# A helical minibinder against a DNA ligase BRCT domain

The binder covered a patch of loops and adjoining helices on the BRCT domain of DNA ligase from Phocaeicola vulgatus.

Target sequence: EHTDKLAGKSIVISGVFAHHSRDEYKELIEKHGGKNVGSISSKTSFILAGDNMGPSKLEKAQKLGVTIVSEEEFLQMIE

Starting 79-residue binder: SRIAEIDRATRPILTYLRTKYVRLFLQAKAEAKASGKTTEEELSAKIEGIDAEMQKELEAANKTRLRLVAEEKARLANQ

The two are predicted to dock like this:
Amino acid sequence: EHTDKLAGKSIVISGVFAHHSRDEYKELIEKHGGKNVGSISSKTSFILAGDNMGPSKLEKAQKLGVTIVSEEEFLQMIE
Amino acid sequence: SRIAEIDRATRPILTYLRTKYVRLFLQAKAEAKASGKTTEEELSAKIEGIDAEMQKELEAANKTRLRLVAEEKARLANQ
Repeated sequence: EHTDKLAGKSIVISGVFAHHSRDEYKELIEKHGGKNVGSISSKTSFILAGDNMGPSKLEKAQKLGVTIVSEEEFLQMIE
Repeated sequence: SRIAEIDRATRPILTYLRTKYVRLFLQAKAEAKASGKTTEEELSAKIEGIDAEMQKELEAANKTRLRLVAEEKARLANQ
């Protein structure tokens, strides 16, 4: 069930999630054509943010203007 | 429900980890301020290291919760 819904997107994962592990979200990102990246940069499309998102990533996202997407918002993107 | 009980049983661990890491982040920032010589890059690197350990511990605890929930759902599906 591969799709292009996340094609061209570079996505950072931070925090923990109600429905899936971080490894499962990495797989979902790749399944839909996206790329999981470990560090936030100006090229980061958005952060997939769960509970207890790291303050370092939050601060950097705010400085760089990187969009923060919740677990539920992300699941709606790939529906 | 049994799933709600599993979620409630893991909450103290996640709360403990949140509290532990808030204290570590505040301590790192206070030590940098007291030093007067810590660069923003050095503090950022230390904070990122603490964040990485926090994410590792949070993920481990959450994977246990997700596994228990998945096992209960499978048990119910076989009734």

One side of the target patch ran from Gly15 to Asp23, the other from Asn52 to Lys60. The binder's second helix spanned both, while its first helix met target Asn52 and Pro55. All structures and binding effects described here were computed, not measured. Each variant altered the parent sequence, meaning the best binder up to that point.

## Glu5Arg/Pro12Ala/Leu66Met

Binder Leu66, in the second helix, rested against target His19, His20 and Ser21; Glu5 and Pro12, in the first, made no lasting contact. Glu5Arg/Pro12Ala/Leu66Met weakened predicted binding. Met66 missed His19, and binder Lys63 left Ser21, suggesting that methionine fitted this loop less well.

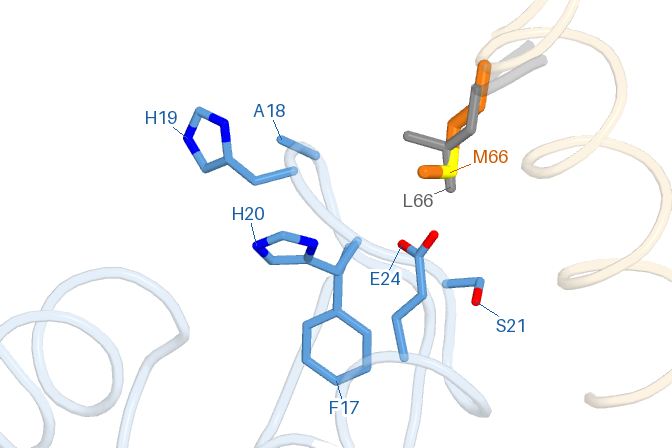
Leu66Met beside target His19, His20 and Ser21, with the old side chain gray, the new one orange and target residues blue. These views use one predicted model apiece and draw its polar contacts as dashes; some don't hold up in repeat predictions, and the text doesn't count them.

## Phe25Tyr/Leu58Lys/Glu59Asp

Binder Phe25 lay against target Pro55, Leu58 met target Asn52, and Glu59 hydrogen-bonded to the backbone of target Arg22. Phe25Tyr/Leu58Lys/Glu59Asp was predicted to be highly unfavorable for binding. No reliable bound structure emerged, leaving the cause unresolved.

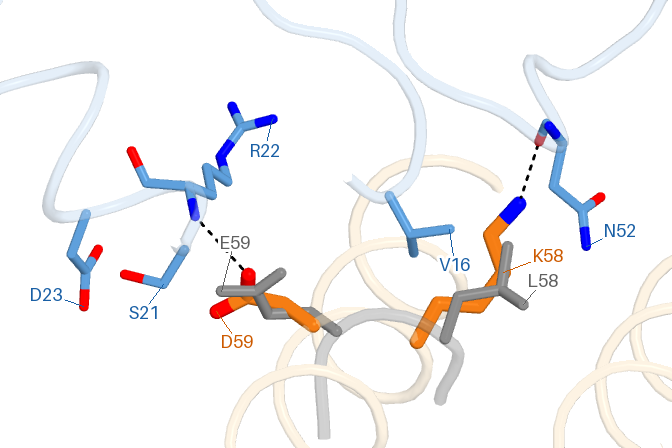
Glu59Asp and Leu58Lys near target Arg22 and Asn52.

## Phe25Leu

From the first helix, Phe25 laid its ring against target Pro55. In this binder, Phe25Leu did not appreciably alter computed binding, and it was not kept. Leucine maintained the proline contact, so an aromatic ring seemed dispensable, although binder Ile47 loosened from target Ser56.

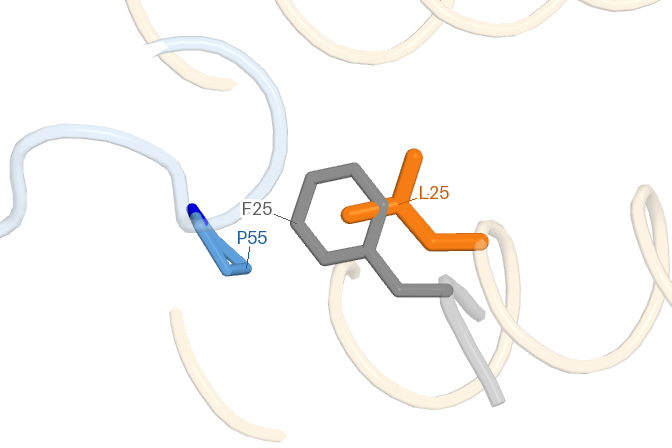
Phe25Leu beside target Pro55.

## Phe25Ile

The same phenylalanine against target Pro55 next became the β-branched isoleucine. With Phe25Ile, the predicted result was an improvement in binding, and this variant became the parent sequence. Ile25 only grazed the proline and binder Ile47 loosened from target Ser56, but binder Arg18 gained a hydrogen bond to the backbone of target Met53. The benefit may therefore have been indirect.

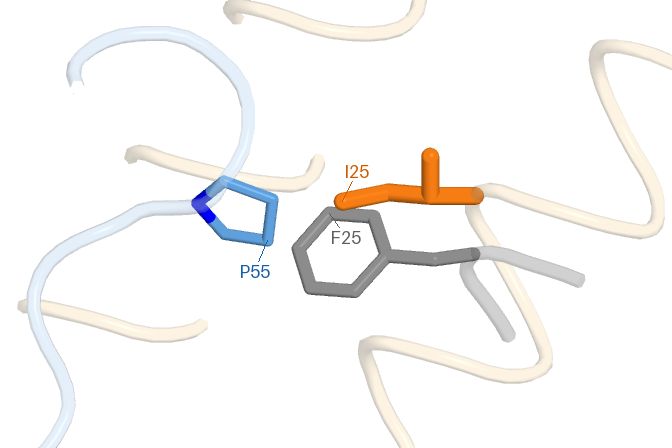
Phe25Ile beside target Pro55.

## Ile47Leu/Asn62Trp/Arg65Ile

Binder Ile47 brushed target Ser56; Asn62 and Arg65 both hydrogen-bonded to the target backbone at Phe17, and Arg65 also at Ala18. Ile47Leu/Asn62Trp/Arg65Ile greatly weakened modelled binding. Trp62 kept its backbone bond, but Ile65 made no persistent contact, and two bonds to target Arg22 disappeared. These losses probably outweighed contacts gained elsewhere.

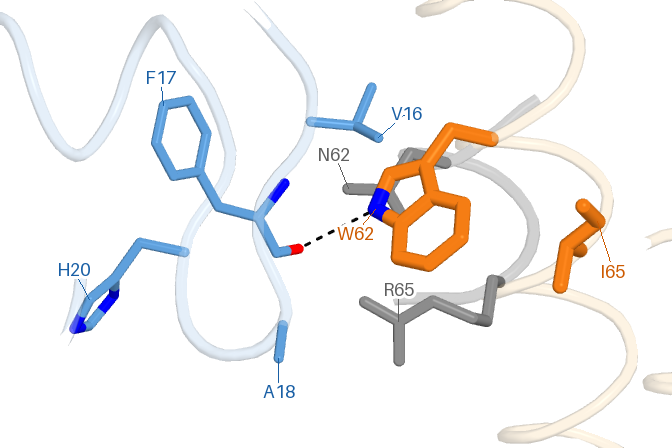
Asn62Trp and Arg65Ile near target Val16, Phe17 and Ala18.

## Leu66Met

Binder Leu66 still covered target His19, His20 and Ser21. Alone, Leu66Met was strongly unfavorable for predicted binding. Methionine retained only His20, and binder Lys63 again left Ser21. Branched leucine apparently filled this surface better than a flexible, linear side chain.

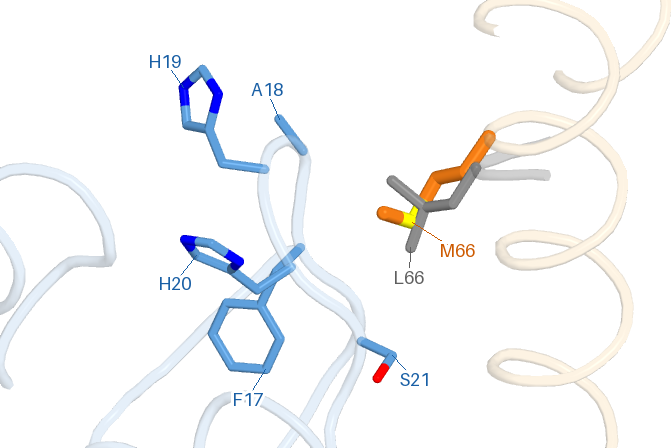
Leu66Met alongside the target loop from Phe17 to Ser21.

## Ile25Tyr/Gln55Asp/Leu66Lys

Binder Gln55 hydrogen-bonded to target Arg22 and the backbones of Gly15 and Asn52; Ile25 grazed target Pro55, and Leu66 covered the target's histidine pair. In this binder, Ile25Tyr/Gln55Asp/Leu66Lys sharply reduced expected binding. The complex could not be modelled with confidence. Losing Leu66 plausibly contributed, though its share could not be separated.

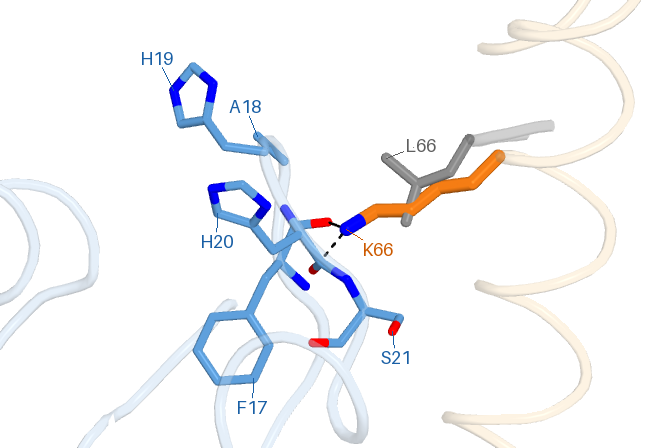
Leu66Lys near target His19, His20 and Ser21.

## Arg18Lys/Leu58Ile/Glu59Lys

Binder Arg18 and Leu58 touched target Asn52, while Arg18 and Glu59 bonded to the target backbone at Met53 and Arg22, respectively. Were the binder to adopt Arg18Lys/Leu58Ile/Glu59Lys, the expected result would be a large loss of binding. No dependable arrangement was found. Reversing the charge beside target Arg22 may have introduced repulsion.

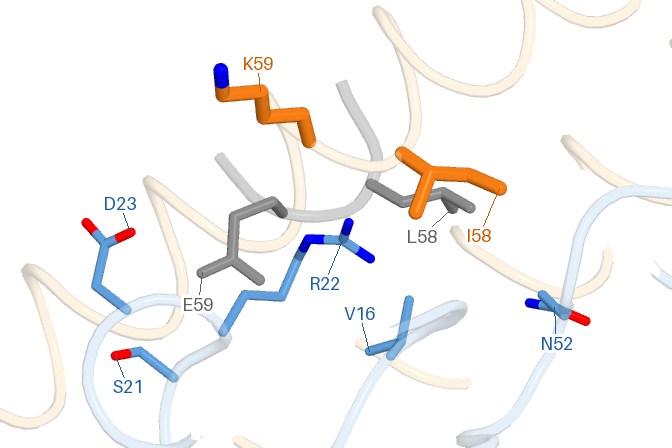
Glu59Lys and Leu58Ile near target Arg22 and Asn52.

## Arg65Lys

Binder Arg65 donated hydrogen bonds to the backbones of target Phe17 and Ala18. Arg65Lys weakened computed binding severely. Lysine scarcely reached either residue, and binder Arg18 switched its bond from target Met53 to Asn52. Positive charge alone seemed insufficient, probably because arginine's longer, forked side chain can bridge neighboring carbonyls.

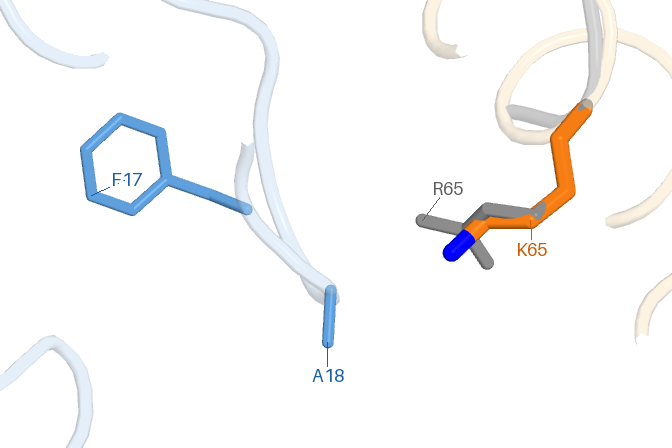
Arg65Lys beside target Phe17 and Ala18.

## Ile47Met/Asn62Asp/Leu66Val

Along the binder's second helix, Ile47 brushed target Ser56, Asn62 engaged target Val16 and Phe17, and Leu66 covered the histidine pair. Ile47Met/Asn62Asp/Leu66Val was very unfavorable for modelled binding. Met47 settled against Ser56, but Asp62 lost the Phe17 backbone bond and Val66 lost steady contact. Aspartate lacks asparagine's hydrogen-bond donor, and valine was probably too short.

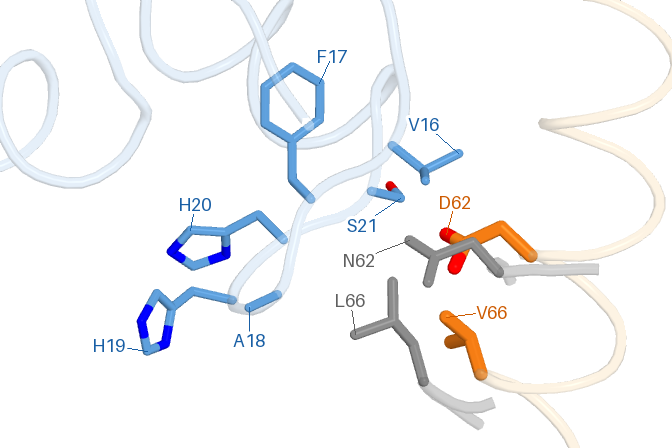
Asn62Asp and Leu66Val along the target loop from Val16 to Ser21.

## Leu14Arg/Asp51Glu/Lys63Arg

Binder Leu14 skimmed target Asn52, Asp51 skimmed target Gly54 through Lys57, and Lys63 touched target Ser21 while pairing with Asp23. In this binder, Leu14Arg/Asp51Glu/Lys63Arg greatly reduced predicted binding. Glu51 gained hydrogen bonds to target Ser56, Arg63 kept the salt bridge but left Ser21, and binder Arg18 lost its bond to target Met53. These mixed changes did not explain so large a decline.

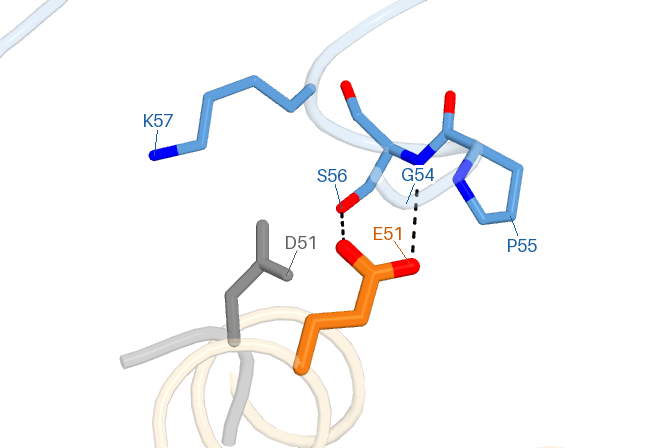
Asp51Glu beside target Gly54, Pro55, Ser56 and Lys57.

## Met54Asn/Gln55Ile/Leu66His

Binder Met54 lightly touched target Asn52, Gly54 and Pro55; Gln55 linked target Gly15, Arg22 and Asn52; and Leu66 covered the histidine pair. With Met54Asn/Gln55Ile/Leu66His, the computed result was a major loss of binding. The binder could not be placed reliably. Removing both the glutamine's polar group and the leucine's packing may have contributed.

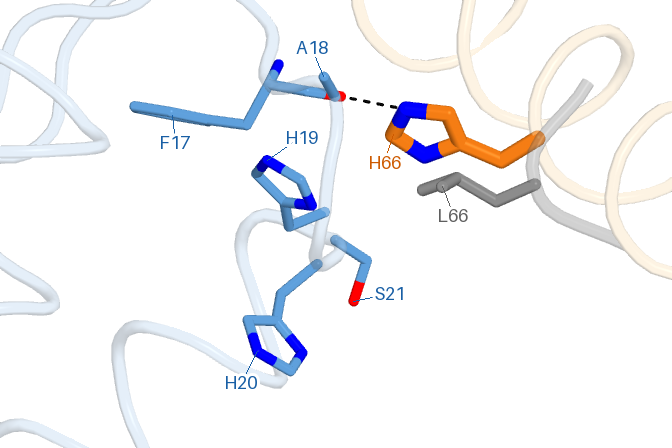
Leu66His near target His19, His20 and Ser21.

## Met54Thr/Gln55Asn/Asn62Met

Binder Met54 sat loosely by target Pro55, Gln55 bonded to both sides of the patch, and Asn62 held the backbone of target Phe17. Met54Thr/Gln55Asn/Asn62Met weakened expected binding drastically. No convincing complex resulted, perhaps partly because methionine could not replace the amide at binder position 62.

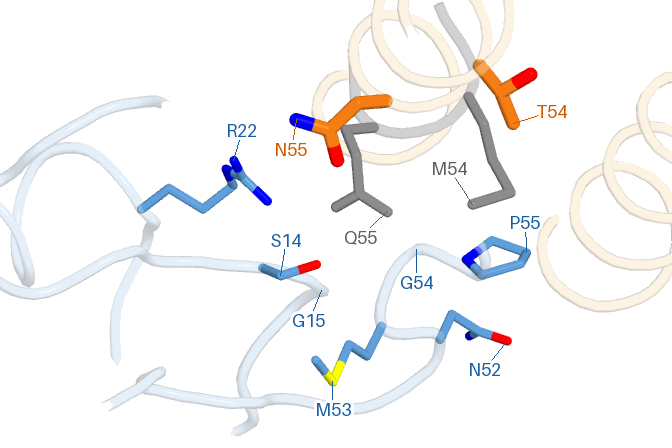
Gln55Asn and Met54Thr, laid onto the parent's pose, near target Gly15, Arg22, Asn52 and Pro55.

## Ile25Val/Asn62Asp/Lys63Arg

Binder Ile25 grazed target Pro55, Asn62 bonded to target Phe17, and Lys63 paired with target Asp23. Ile25Val/Asn62Asp/Lys63Arg was predicted to be strongly unfavorable for binding. Its bound geometry remained uncertain. Loss of the Asn62 donor was again a possible cause, though never tested alone.

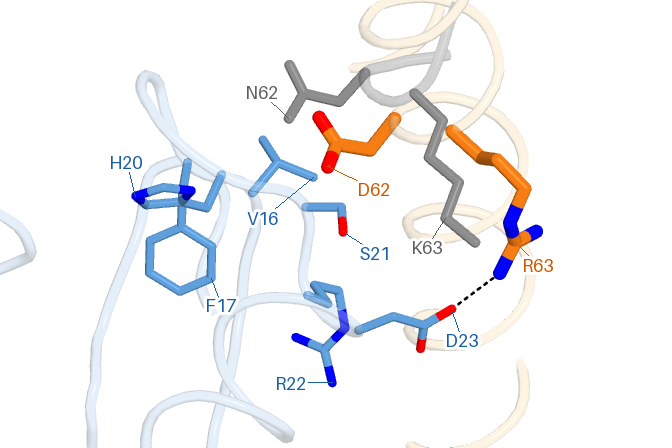
Asn62Asp and Lys63Arg near target Phe17, Ser21 and Asp23.

## Ile25Phe/Gly49Ala/Gln55Asp

Binder Ile25 barely reached target Pro55, Gly49 had no stable partner, and Gln55 hydrogen-bonded to target Gly15, Arg22 and Asn52. In this binder, Ile25Phe/Gly49Ala/Gln55Asp boosted predicted binding, and the variant became the parent sequence.

Asp55 formed salt bridges with target Arg22 and Lys57, the restored Phe25 covered target Pro55 and Ser56, and Ala49 made no lasting contact. Binder Lys29 also paired with target Glu59. A carboxylate between two positive groups plausibly helped, but Gln55Asp was not isolated and had fared poorly alongside Tyr25 and Lys66.

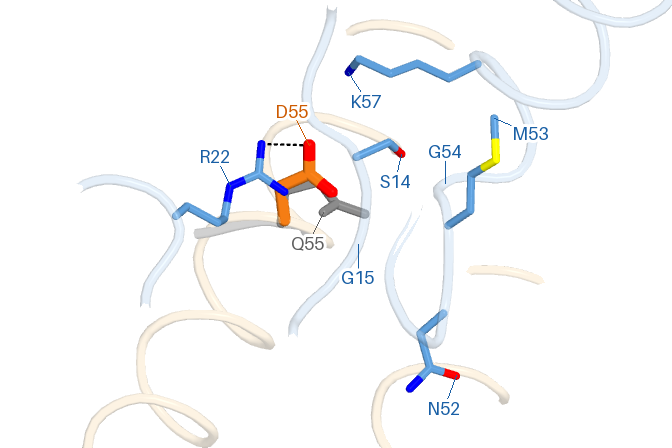
Gln55Asp with target Gly15, Arg22, Asn52 and Lys57.

## Pro12Ala/Arg18Ala/Ile47Lys

Binder Pro12 lacked steady contact, Arg18 hydrogen-bonded to target Asn52, and Ile47 now rested on target Ser56. With Pro12Ala/Arg18Ala/Ile47Lys, the modelled result was an improvement in binding, and all three substitutions were kept. Ala12 remained unengaged, Ala18 touched Asn52 without the hydrogen bond, and Lys47 formed a salt bridge with target Glu59. That added charge pair may have driven the gain.

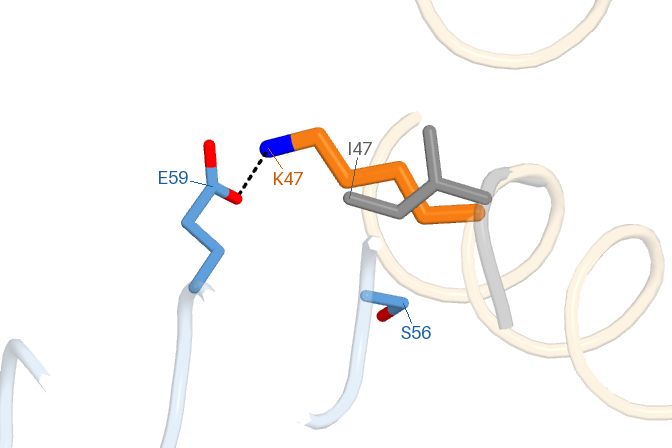
Ile47Lys near target Ser56 and Glu59.

## The resulting binder and the target's preferences

This last variant was the best overall, with predicted binding far better than at the start and a confidently modelled interface. Its net substitutions were Pro12Ala/Arg18Ala/Ile47Lys/Gly49Ala/Gln55Asp.

Final sequence: SRIAEIDRATRAILTYLATKYVRLFLQAKAEAKASGKTTEEELSAKKEAIDAEMDKELEAANKTRLRLVAEEKARLANQ

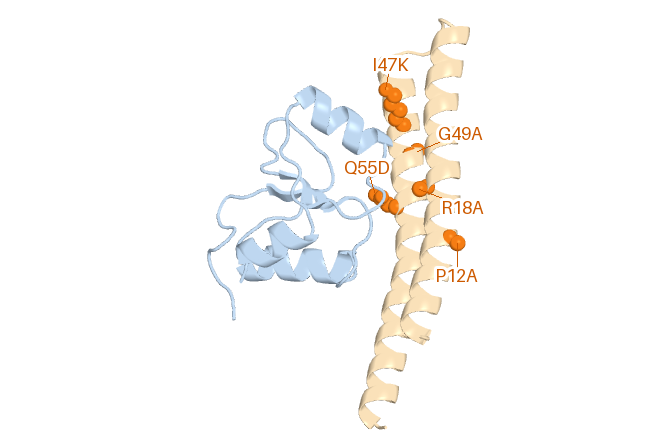
The whole final complex, with the target pale blue, the binder pale orange and side chains that differ from the start as orange spheres.

The predictions favored a precise fit along the target loop from Val16 to Ser21: binder Asn62 and Arg65 as hydrogen-bond donors to the backbone, and Leu66 as a branched hydrophobic partner. Every variant altering one of these fared worse, with single substitutions supporting the case at positions 65 and 66.

Elsewhere, the favored design matched charges, with binder Asp55 between target Arg22 and Lys57, and binder Lys29 and Lys47 beside target Glu59. Binder Asp51 and Glu59 accepted backbone hydrogen bonds at the starts of two target helices. Facing target Pro55, binder position 25 accommodated nonpolar phenylalanine, leucine or isoleucine.

The predictions argued most clearly against the seemingly conservative Arg65Lys and Leu66Met. Tyrosine at binder position 25 and replacement of binder Asp51, Met54, Leu58, Glu59 or Lys63 also warranted caution, although these were examined only in combinations.